Scientist: The target is ADP-ribose pyrophosphatase from Bacillota: MTWPTHIVAAGGYVFDKDGNILIVKTKNRGWDCTGGQIEKGESIEEGVLREILEESGVKASVRCLAGIYSNVGQHVFYDGVTPVPTKVMFDFICDYIDGELSTSDETDDVLWVPKDKVFEYVTNPTLIFRFQNVIGFDGRIQYCSYVSRPDFKLLSSRYV

The starting minibinder is: MRLEDLMQLDARKLKRYVESEENADRFLRDAFEEFNEDLGGTTWRSVSRRKLRAIKRELRAALDWIINFDTEGQGYPLPPMVLVRLINKVLAQ

Structure prediction before any mutation:
Amino acid sequence: MTWPTHIVAAGGYVFDKDGNILIVKTKNRGWDCTGGQIEKGESIEEGVLREILEESGVKASVRCLAGIYSNVGQHVFYDGVTPVPTKVMFDFICDYIDGELSTSDETDDVLWVPKDKVFEYVTNPTLIFRFQNVIGFDGRIQYCSYVSRPDFKLLSSRYV
Amino acid sequence: MRLEDLMQLDARKLKRYVESEENADRFLRDAFEEFNEDLGGTTWRSVSRRKLRAIKRELRAALDWIINFDTEGQGYPLPPMVLVRLINKVLAQ
């Protein structure tokens, strides 16, 4: 069994008809968008839509790709030797279709919040950066690399 | 679920799976078979109940560490060699 050098993940930023954004409260990290690792055999869009449904009860569609990010921090797991894979992340703007809000085993709460209130909930600097890019999306895809530990540091950024 | 598939899940999902004692036993039994050479030839059946409980505690702690390390919330899987090392740590005690 081999260890990957890279993993692929996606963030889902779901908007309702009124422009509210879907956020989930995780047991360990506070408030965030929906999302997670793309599993073997899924397209990136399939994975993000699955995670939205699993974490929030929401059925959504992908509107567009808003950002692509590489977290290039060089770390090891707690064993002191196994390298943490480089994470490549795709942030999608999504539209609500249907479904009642529900939590999962990993989420304590799920809310629609006005986008001018989202930063009263989302406080992690890495998450703030990515949320800001979604909220300010102007049709150009954000293309960035960063490190998130010990503190968030943007390393490169451009539009594509 | 097959061990290969479980090891590709992010740590949140694997932790949920192994919250069941039956699933934790199945996961570890399959791990002892898959990584038998790395575990010094130790078989599942030869491990005491006390050590199996300790291994389960170490597994859940490793998953918690990975989950808490992930500031972006989008997952990391459990490394196979982390699993091997945590088992060997307990076996050596």
């Amino acid at each position: 069994m081999t260890w990957p050098t890279h993993i692929v993940a996606a963030g889902g930023y779901v908007f309702d008809k009124d422009g509210n954004i879907l956020i989930v409260k995780t047991k360990n990290r506070g408030w965030d968008c929906t999302g997670g690792q793309i599993e073997k055999g899924e397209s990136i869009e399939e994975g993000v839509l699955r995670e939205i449904l699993e974490e929030s009860g929401v059925k959504a569609s992908v509107r567009c790709l808003a950002g692509i990010y590489s977290n290039v921090g060089q770390h090891v797991f707690y064993d002191g030797v196994t390298p943490v894979p480089t994470k490549v992340m795709f942030d999608f703007i999504c539209d609500y279709i249907d479904g009642e809000l529900s939590t999962s085993d990993e989420t304590d709460d799920v809310l629609w919040v006005p986008k001018d209130k989202v930063f009263e909930y989302v406080t992690n600097p890495t998450l703030i950066f990515r949320f800001q890019n979604v909220i300010g999306f102007d049709g150009r895809i954000q293309y960035c690399s960063y490190v998130s530990r010990p503190d968030f540091k943007l390393l490169s950024s451009r539009y594509v | 679920m097959r061990l290969e598939d479980l090891m590709q899940l992010d740590a949140r999902k694997l932790k949920r799976y192994v919250e069941s004692e039956e699933n934790a036993d199945r996961f570890l039994r399959d791990a002892f078979e898959e990584f038998n050479e790395d575990l010094g030839g130790t078989t599942w059946r030869s491990v005491s109940r006390r050590k199996l409980r300790a291994i389960k505690r170490e597994l859940r702690a490793a998953l918690d560490w990975i989950i808490n390390f992930d500031t972006e919330g989008q997952g990391y899987p459990l490394p196979p060699m982390v699993l091997v090392r945590l088992i060997n740590k307990v076996l050596a005690q």

All structures and binding outcomes here are computed predictions, not measurements.

In the first mutant, L3F+N68D, binder L3 starts against target M1, while binder N68 touches target N28 and hydrogen-bonds through its backbone to R149. Does this sacrifice binding strength?

Colleague: No, predicted strength is about preserved, and the starting design remains our template. F3 has no steady contact, while D68 keeps the backbone bond and hydrogen-bonds to target N28. Either the changes offset each other or neither matters much.

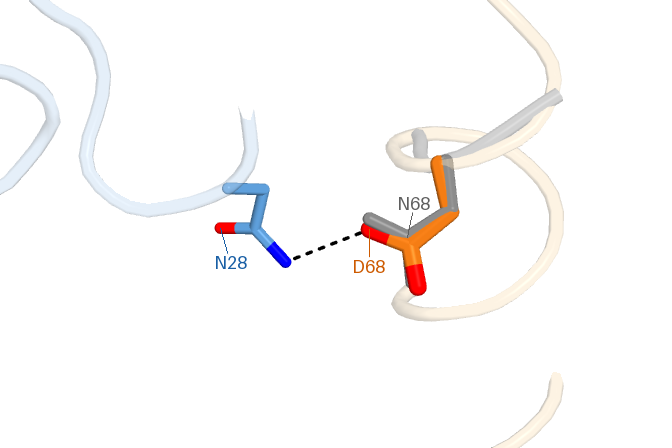
N68D beside target N28, with the old side chain gray, the new one orange and target residues blue. Only one of the repeated predictions is pictured each time, with dashes for its possible hydrogen bonds; a bond that most other predictions lack is treated as absent in the text.

Scientist: Binder R16, in helix 2, rests on target D105. Loop residue E72 bonds to target N71, Y146 and K87 and touches M89. Is binding impaired by R16E+E72D?

Colleague: Not at all; predicted binding is enhanced, and this becomes the template. D72 keeps those bonds, touches target T126 and adds a backbone bond to R130. E16 puts like charge beside target D105, so the shorter acid at 72 seems the likelier help.

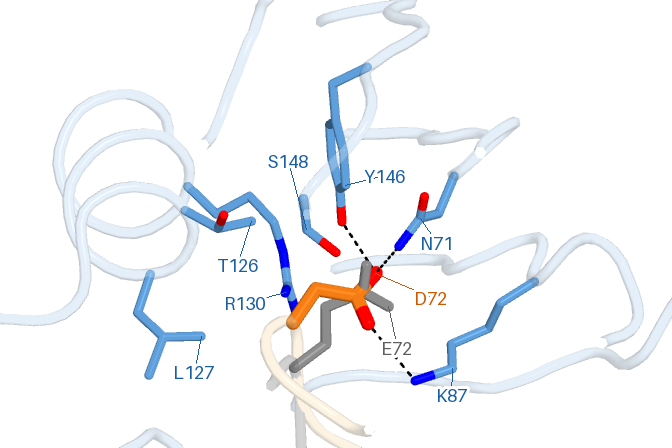
E72D among target N71, K87, T126, R130 and Y146.

Scientist: Rate F35Y+I66Y+Y76S. Binder F35 touches target M1, I66 meets target F77, and the loop's Y76 lies against target I7, V84, P85 and K87.

Colleague: Harmful, most likely. Both new tyrosines keep their predecessors' partners, but S76 only grazes target I7 and Q37. Removing a broad ring from a largely nonpolar patch is the probable cost.

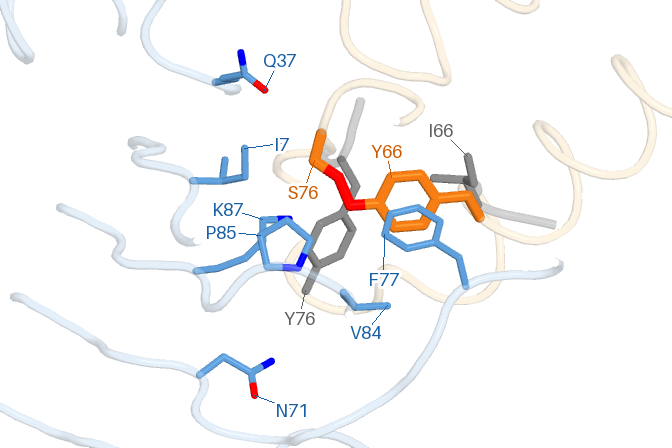
Y76S and I66Y with target I7, F77, V84, P85 and K87.

Scientist: Say we engineer F69L+P79V+R85W. Binder F69, ending helix 4, contacts target H75, V84 and R149. P79 touches target W3, F77 and T82, and R85 pairs with target D79. Gain, loss or no real change?

Colleague: A predicted loss. L69 gives up target H75 and the backbone bond to R149, V79 loses T82, and W85 touches Y78 and D79 but cannot form the salt bridge. Any of these could contribute.

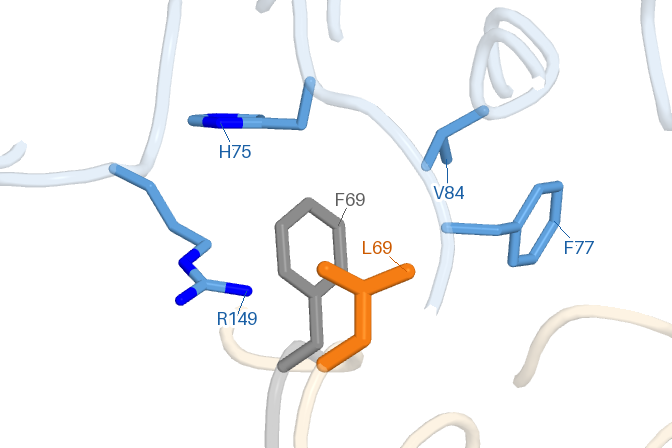
F69L near target H75, F77, V84 and R149.

Scientist: Predict the consequence of F69L+M81E+R85I. Binder F69 and R85 have those same partners, and M81, in helix 5, just brushes target T82.

Colleague: Probably far weaker engagement. The model cannot place this mutant reliably, so there are no contacts to interpret. Removing both the ring and the arginine again casts suspicion on those swaps, though E81 may add to the damage.

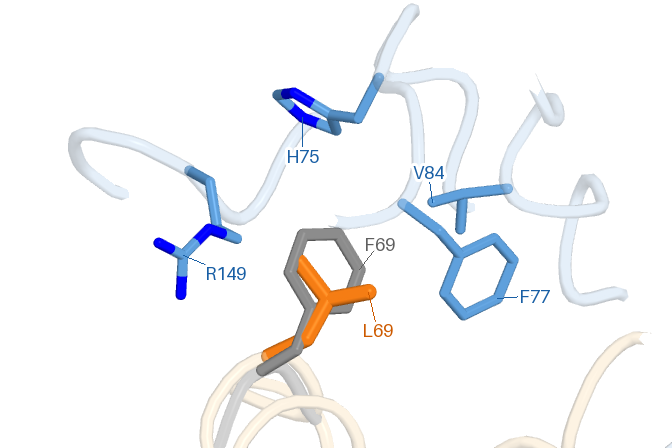
F69L with target H75, V84 and R149.

Scientist: Tell me if T42V+D72E compromises binding. Binder T42 has no steady target contact, and D72 bonds to target N71, Y146, K87 and R130.

Colleague: Yes, predicted binding is compromised. V42 also lacks steady contact. E72 keeps the side-chain bonds but loses target T126 and the backbone bond to R130, and neighboring binder T71 lets go of S148 and R149. This suggests aspartate's shorter reach seats the loop better.

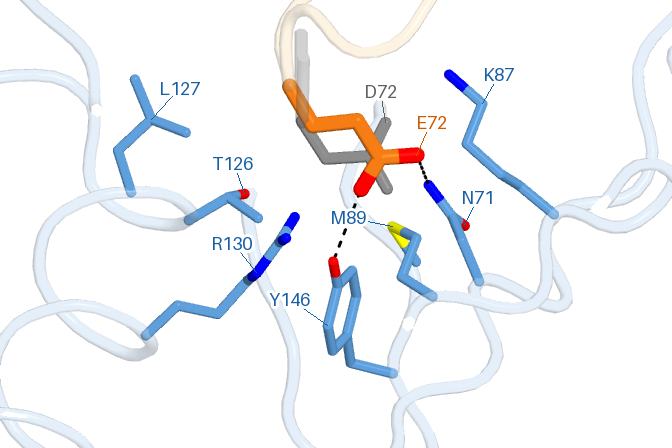
D72E among target N71, K87, M89, R130 and Y146.

Scientist: Binder W65, in helix 4, lies against target F77 and Y78, while L78 skims target W3. Does W65I+L78Q sacrifice strength?

Colleague: Yes, the prediction is weaker. Q78 remains marginal, and I65 reaches only target Y78. Tryptophan's wide face plausibly covers the two aromatic rings as isoleucine cannot.

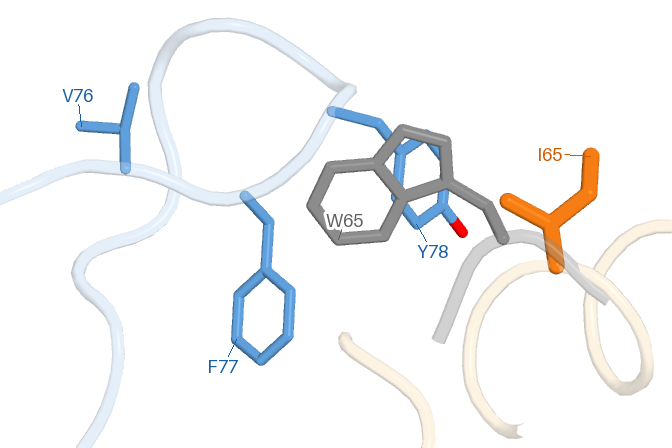
W65I beside target V76, F77 and Y78.

Scientist: Is binding impaired by M1R+E16R+I67E? Binder M1 has no steady contact, E16 sits by target D105, and I67, in helix 4, touches target N28.

Colleague: No, it's predicted to improve, and this is the new template. R1 has no steady partner. Restored R16 removes the like-charge pairing and bonds to target D105's backbone, while E67 adds a hydrogen bond to N28. Both seem suited to these polar partners, but their contributions can't be separated.

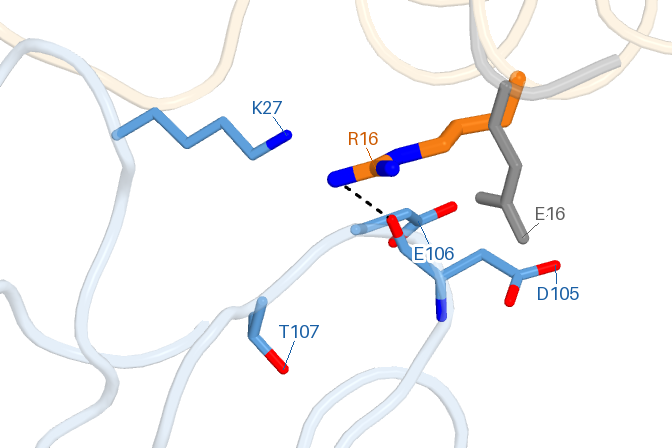
E16R near target K27, D105 and E106.

Scientist: Rate I66Y+P77F. Binder I66 touches target F77, and binder P77, in the loop, rests on target W3.

Colleague: Very harmful, most likely. Y66 keeps its partner, and the new phenylalanine reaches target W3, P4, I7 and Q37. However, binder L3 and M7 leave target M1, and R12 loses its salt bridge to E55. The bulky ring may shift the binder, though I66Y could share the blame.

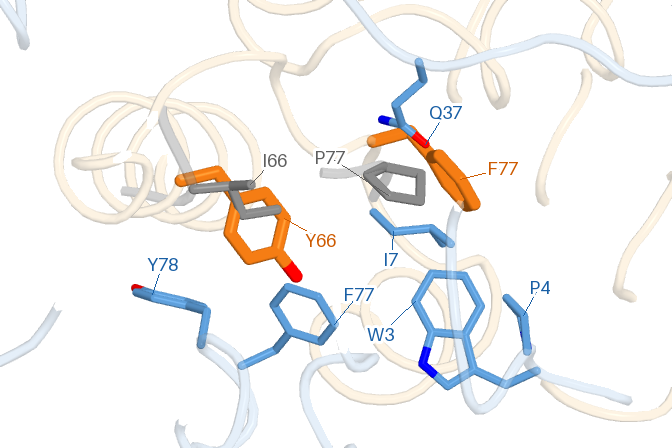
P77F and I66Y with target W3, P4, I7, Q37 and F77.

Scientist: Say we introduce G73Y+Q74T+V82Y. Binder G73's backbone bonds to target K87. Q74 bonds to the target backbone from T34 through Q37, and V82 contacts target F77, Y78, D79 and T82. Gain, loss or no real change?

Colleague: A large predicted loss, with no trustworthy bound arrangement. Tyrosines may crowd sites that held small residues, and threonine may be too short for glutamine's bonds, but that is conjecture.

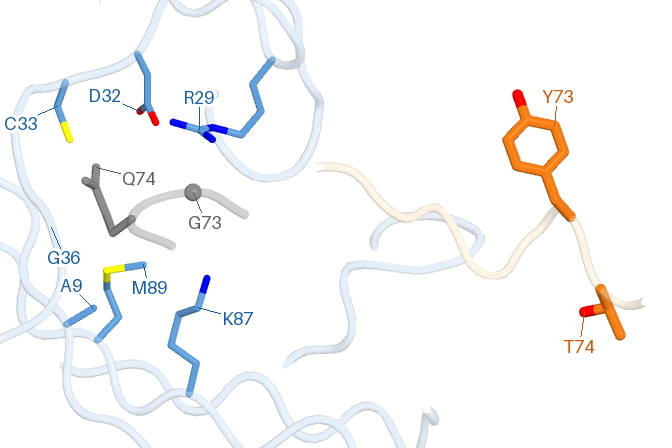
Q74T and G73Y, laid onto the template's pose, near target R29, D32, G36, K87 and M89.

Scientist: Predict the consequence of Q74D+M81Q. Binder Q74 holds that stretch of target backbone, and M81 hardly reaches target T82.

Colleague: Probably weaker engagement. Q81 gains contact with target W3 and T82, and D74 forms a salt bridge with R130, but the bonds to T34, G35 and G36 disappear. A charge pair seems a poor substitute for a longer amide that can donate hydrogen bonds.

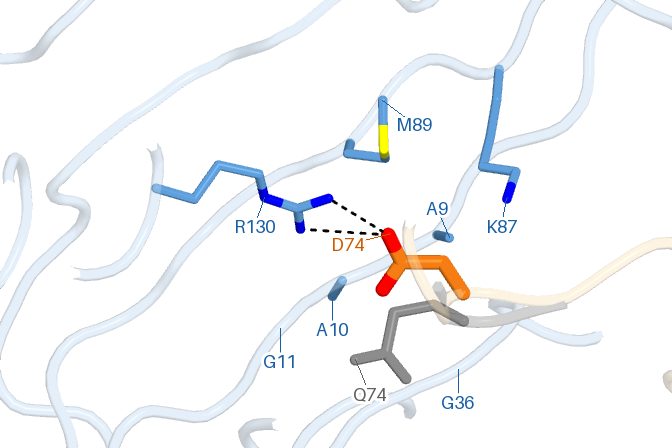
Q74D among target A9, G36, K87, M89 and R130.

Scientist: Tell me if T43S+D72E+Q74D compromises binding. Binder T43 has no steady contact, while D72 and Q74 make the bonds we've discussed.

Colleague: Yes, severely, in the prediction. S43 has no steady partner either. E72 loses its backbone bond to target R130, and D74 again loses T34 through G36. Binder D70 also parts from target R29, and G73 from K87. Two poorly fitting acids may unsettle the whole loop.

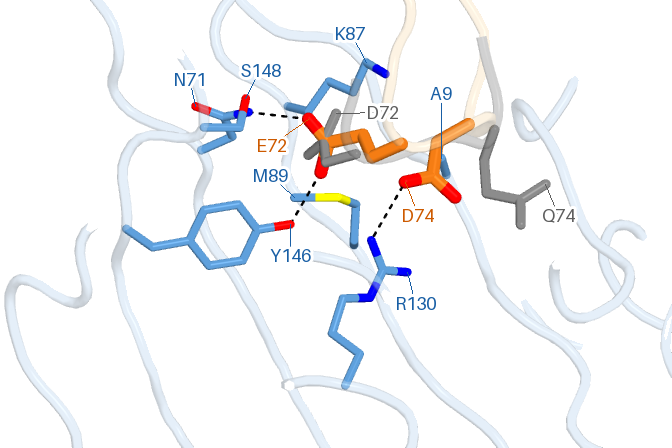
D72E and Q74D with target N71, K87, M89, R130 and Y146.

Scientist: Binder R12, in helix 2, pairs with target E55 and touches E106, near the like-charged R29. Binder P77 and P79 both touch target W3, with P79 also on F77 and T82. Does R12Y+P77S+P79F sacrifice strength?

Colleague: Yes, a great deal of predicted strength. Y12 trades the acids for target K27, S77 only brushes Q37, and F79 meets P4, F77 and P85. Losing a salt bridge and both prolines' contacts with target W3 could explain it.

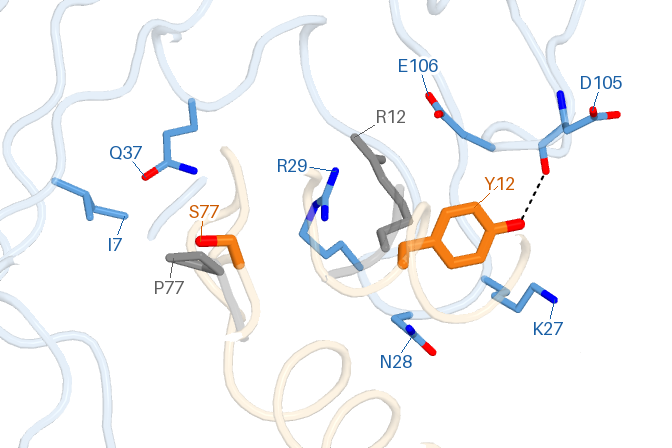
R12Y and P77S near target K27, R29, Q37 and E106.

Scientist: Is binding impaired by D70L+P77N? Binder D70, in the loop, forms salt bridges with target R29 and K87, and P77 sits on target W3.

Colleague: Yes, predicted binding is heavily impaired. N77 keeps target W3 and hydrogen-bonds to Q37, but L70 loses both bridges and scarcely reaches R149. Binder Q74 also loses bonds to target T34 and Q37. I suspect the missing charge between two basic residues.

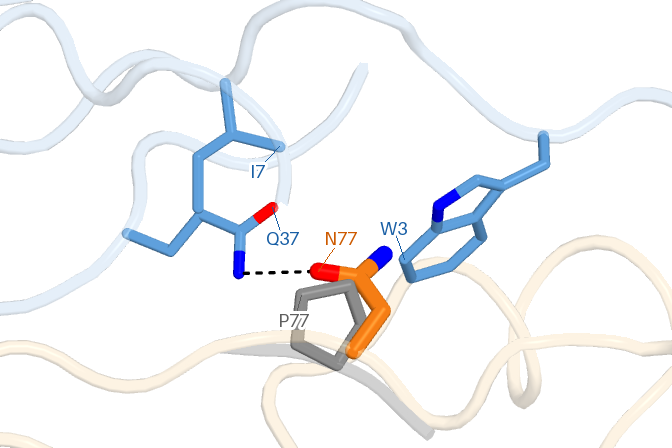
P77N beside target W3, I7 and Q37.

Scientist: Rate T71V+P79L. Binder T71 bonds to target S148 and, through its backbone, N124, and touches R149. P79 contacts target W3, F77 and T82.

Colleague: Neutral, most likely, so the template stays. V71 loses the bonds to target S148 but still touches it and keeps N124 and R149. L79 covers target W3, P4, F77 and P85. Either the hydroxyl is dispensable or the extra nonpolar contact compensates.

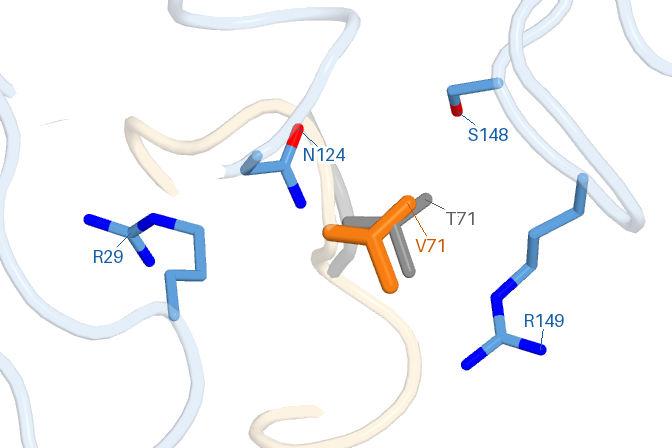
T71V near target N124, S148 and R149.

Scientist: Say we make E67Q+F69L. Binder E67 hydrogen-bonds to target N28, and F69 lies against target H75, V84 and R149. Gain, loss or no real change?

Colleague: A large predicted loss. Q67 hardly meets target N28, and L69 leaves its site for target F77. Every mutant carrying F69L has fared worse, which suggests the ring matters, although that swap never appears alone.

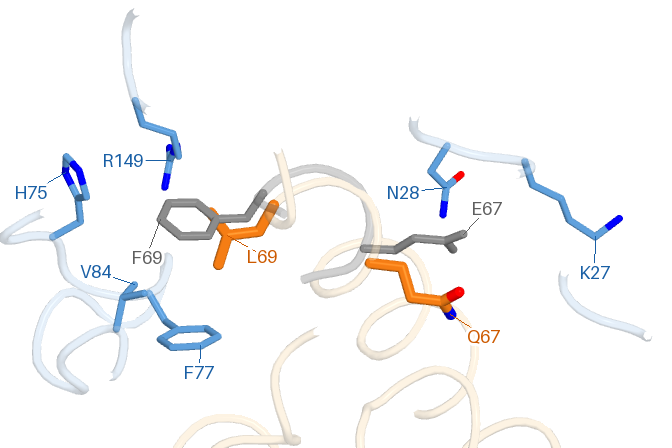
F69L and E67Q with target N28, H75, F77, V84 and R149.

Scientist: Predict the consequence of L9P+P80L. Binder L9, in a loop, grazes target Q37, and P80, starting helix 5, touches target M1 and W3.

Colleague: Probably no real change in engagement, and we keep the template. P9 makes a backbone bond to target Q37, while L80 retains only M1. Binder L3 and M7 also leave target M1, hinting that those contacts matter little.

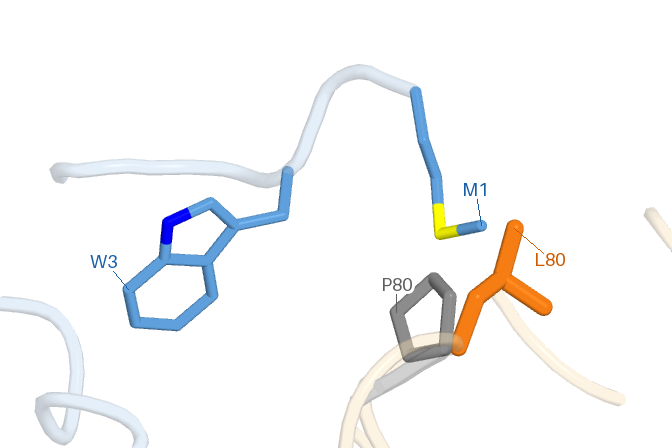
P80L beside target M1 and W3.

Scientist: Tell me if E34I+P77D compromises binding. Binder E34, in helix 3, just reaches target M1, and P77 rests on target W3.

Colleague: It doesn't; predicted binding strengthens, and this becomes the template. I34 has no steady contact, while D77 keeps target W3 and hydrogen-bonds to Q37. That bond may help, but asparagine made it too in a much weaker mutant. D70L may have masked the benefit there, or aspartate's charge or I34 may matter here.

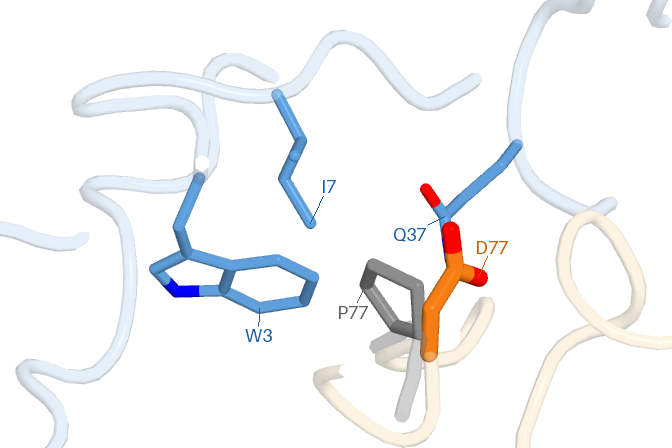
P77D beside target W3, I7 and Q37.

Scientist: Which design is best overall, and what does this target want?

Colleague: The latest template, carrying M1R+E34I+I67E+E72D+P77D, has a confidently modelled interface and is predicted to bind far better than the start: RRLEDLMQLDARKLKRYVESEENADRFLRDAFEIFNEDLGGTTWRSVSRRKLRAIKRELRAALDWIENFDTDGQGYDLPPMVLVRLINKVLAQ

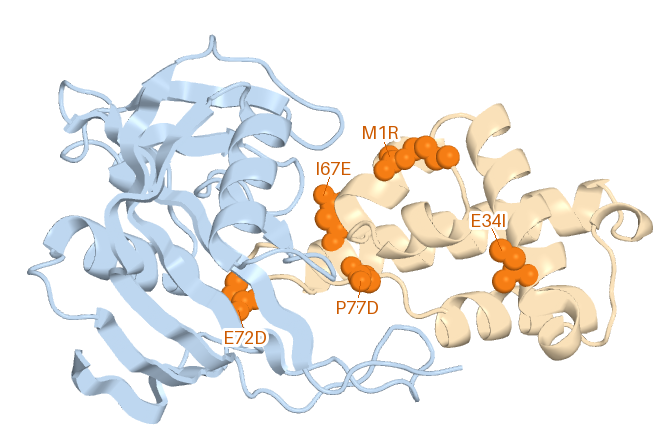
The final complex, target pale blue and binder pale orange, with side chains that differ from the start as orange spheres.

Colleague: The predictions favor a closely fitted polar loop. Binder position 70 suits an acid between target R29 and K87, 72 an aspartate bonding to N71, K87 and Y146, and 74 a glutamine reaching the backbone around G35. Glycine at 73 is the cautious choice, and aspartate fits 77.

Around that loop, they favor aromatic binder residues: W65 on target F77 and Y78, F69 on H75, V84 and R149, and Y76 on I7, V84 and P85. Binder R12 and R16 face the target's acidic patch, E67 bonds to N28, and R85 pairs with D79. Positions 71, 79 and 80 appear more tolerant.

They argue against shrinking those aromatics, lengthening the acid at 72, shortening 74, removing the charge at 70, or adding bulk at 73 or 77. Since the swaps came in groups, each preference remains an inference.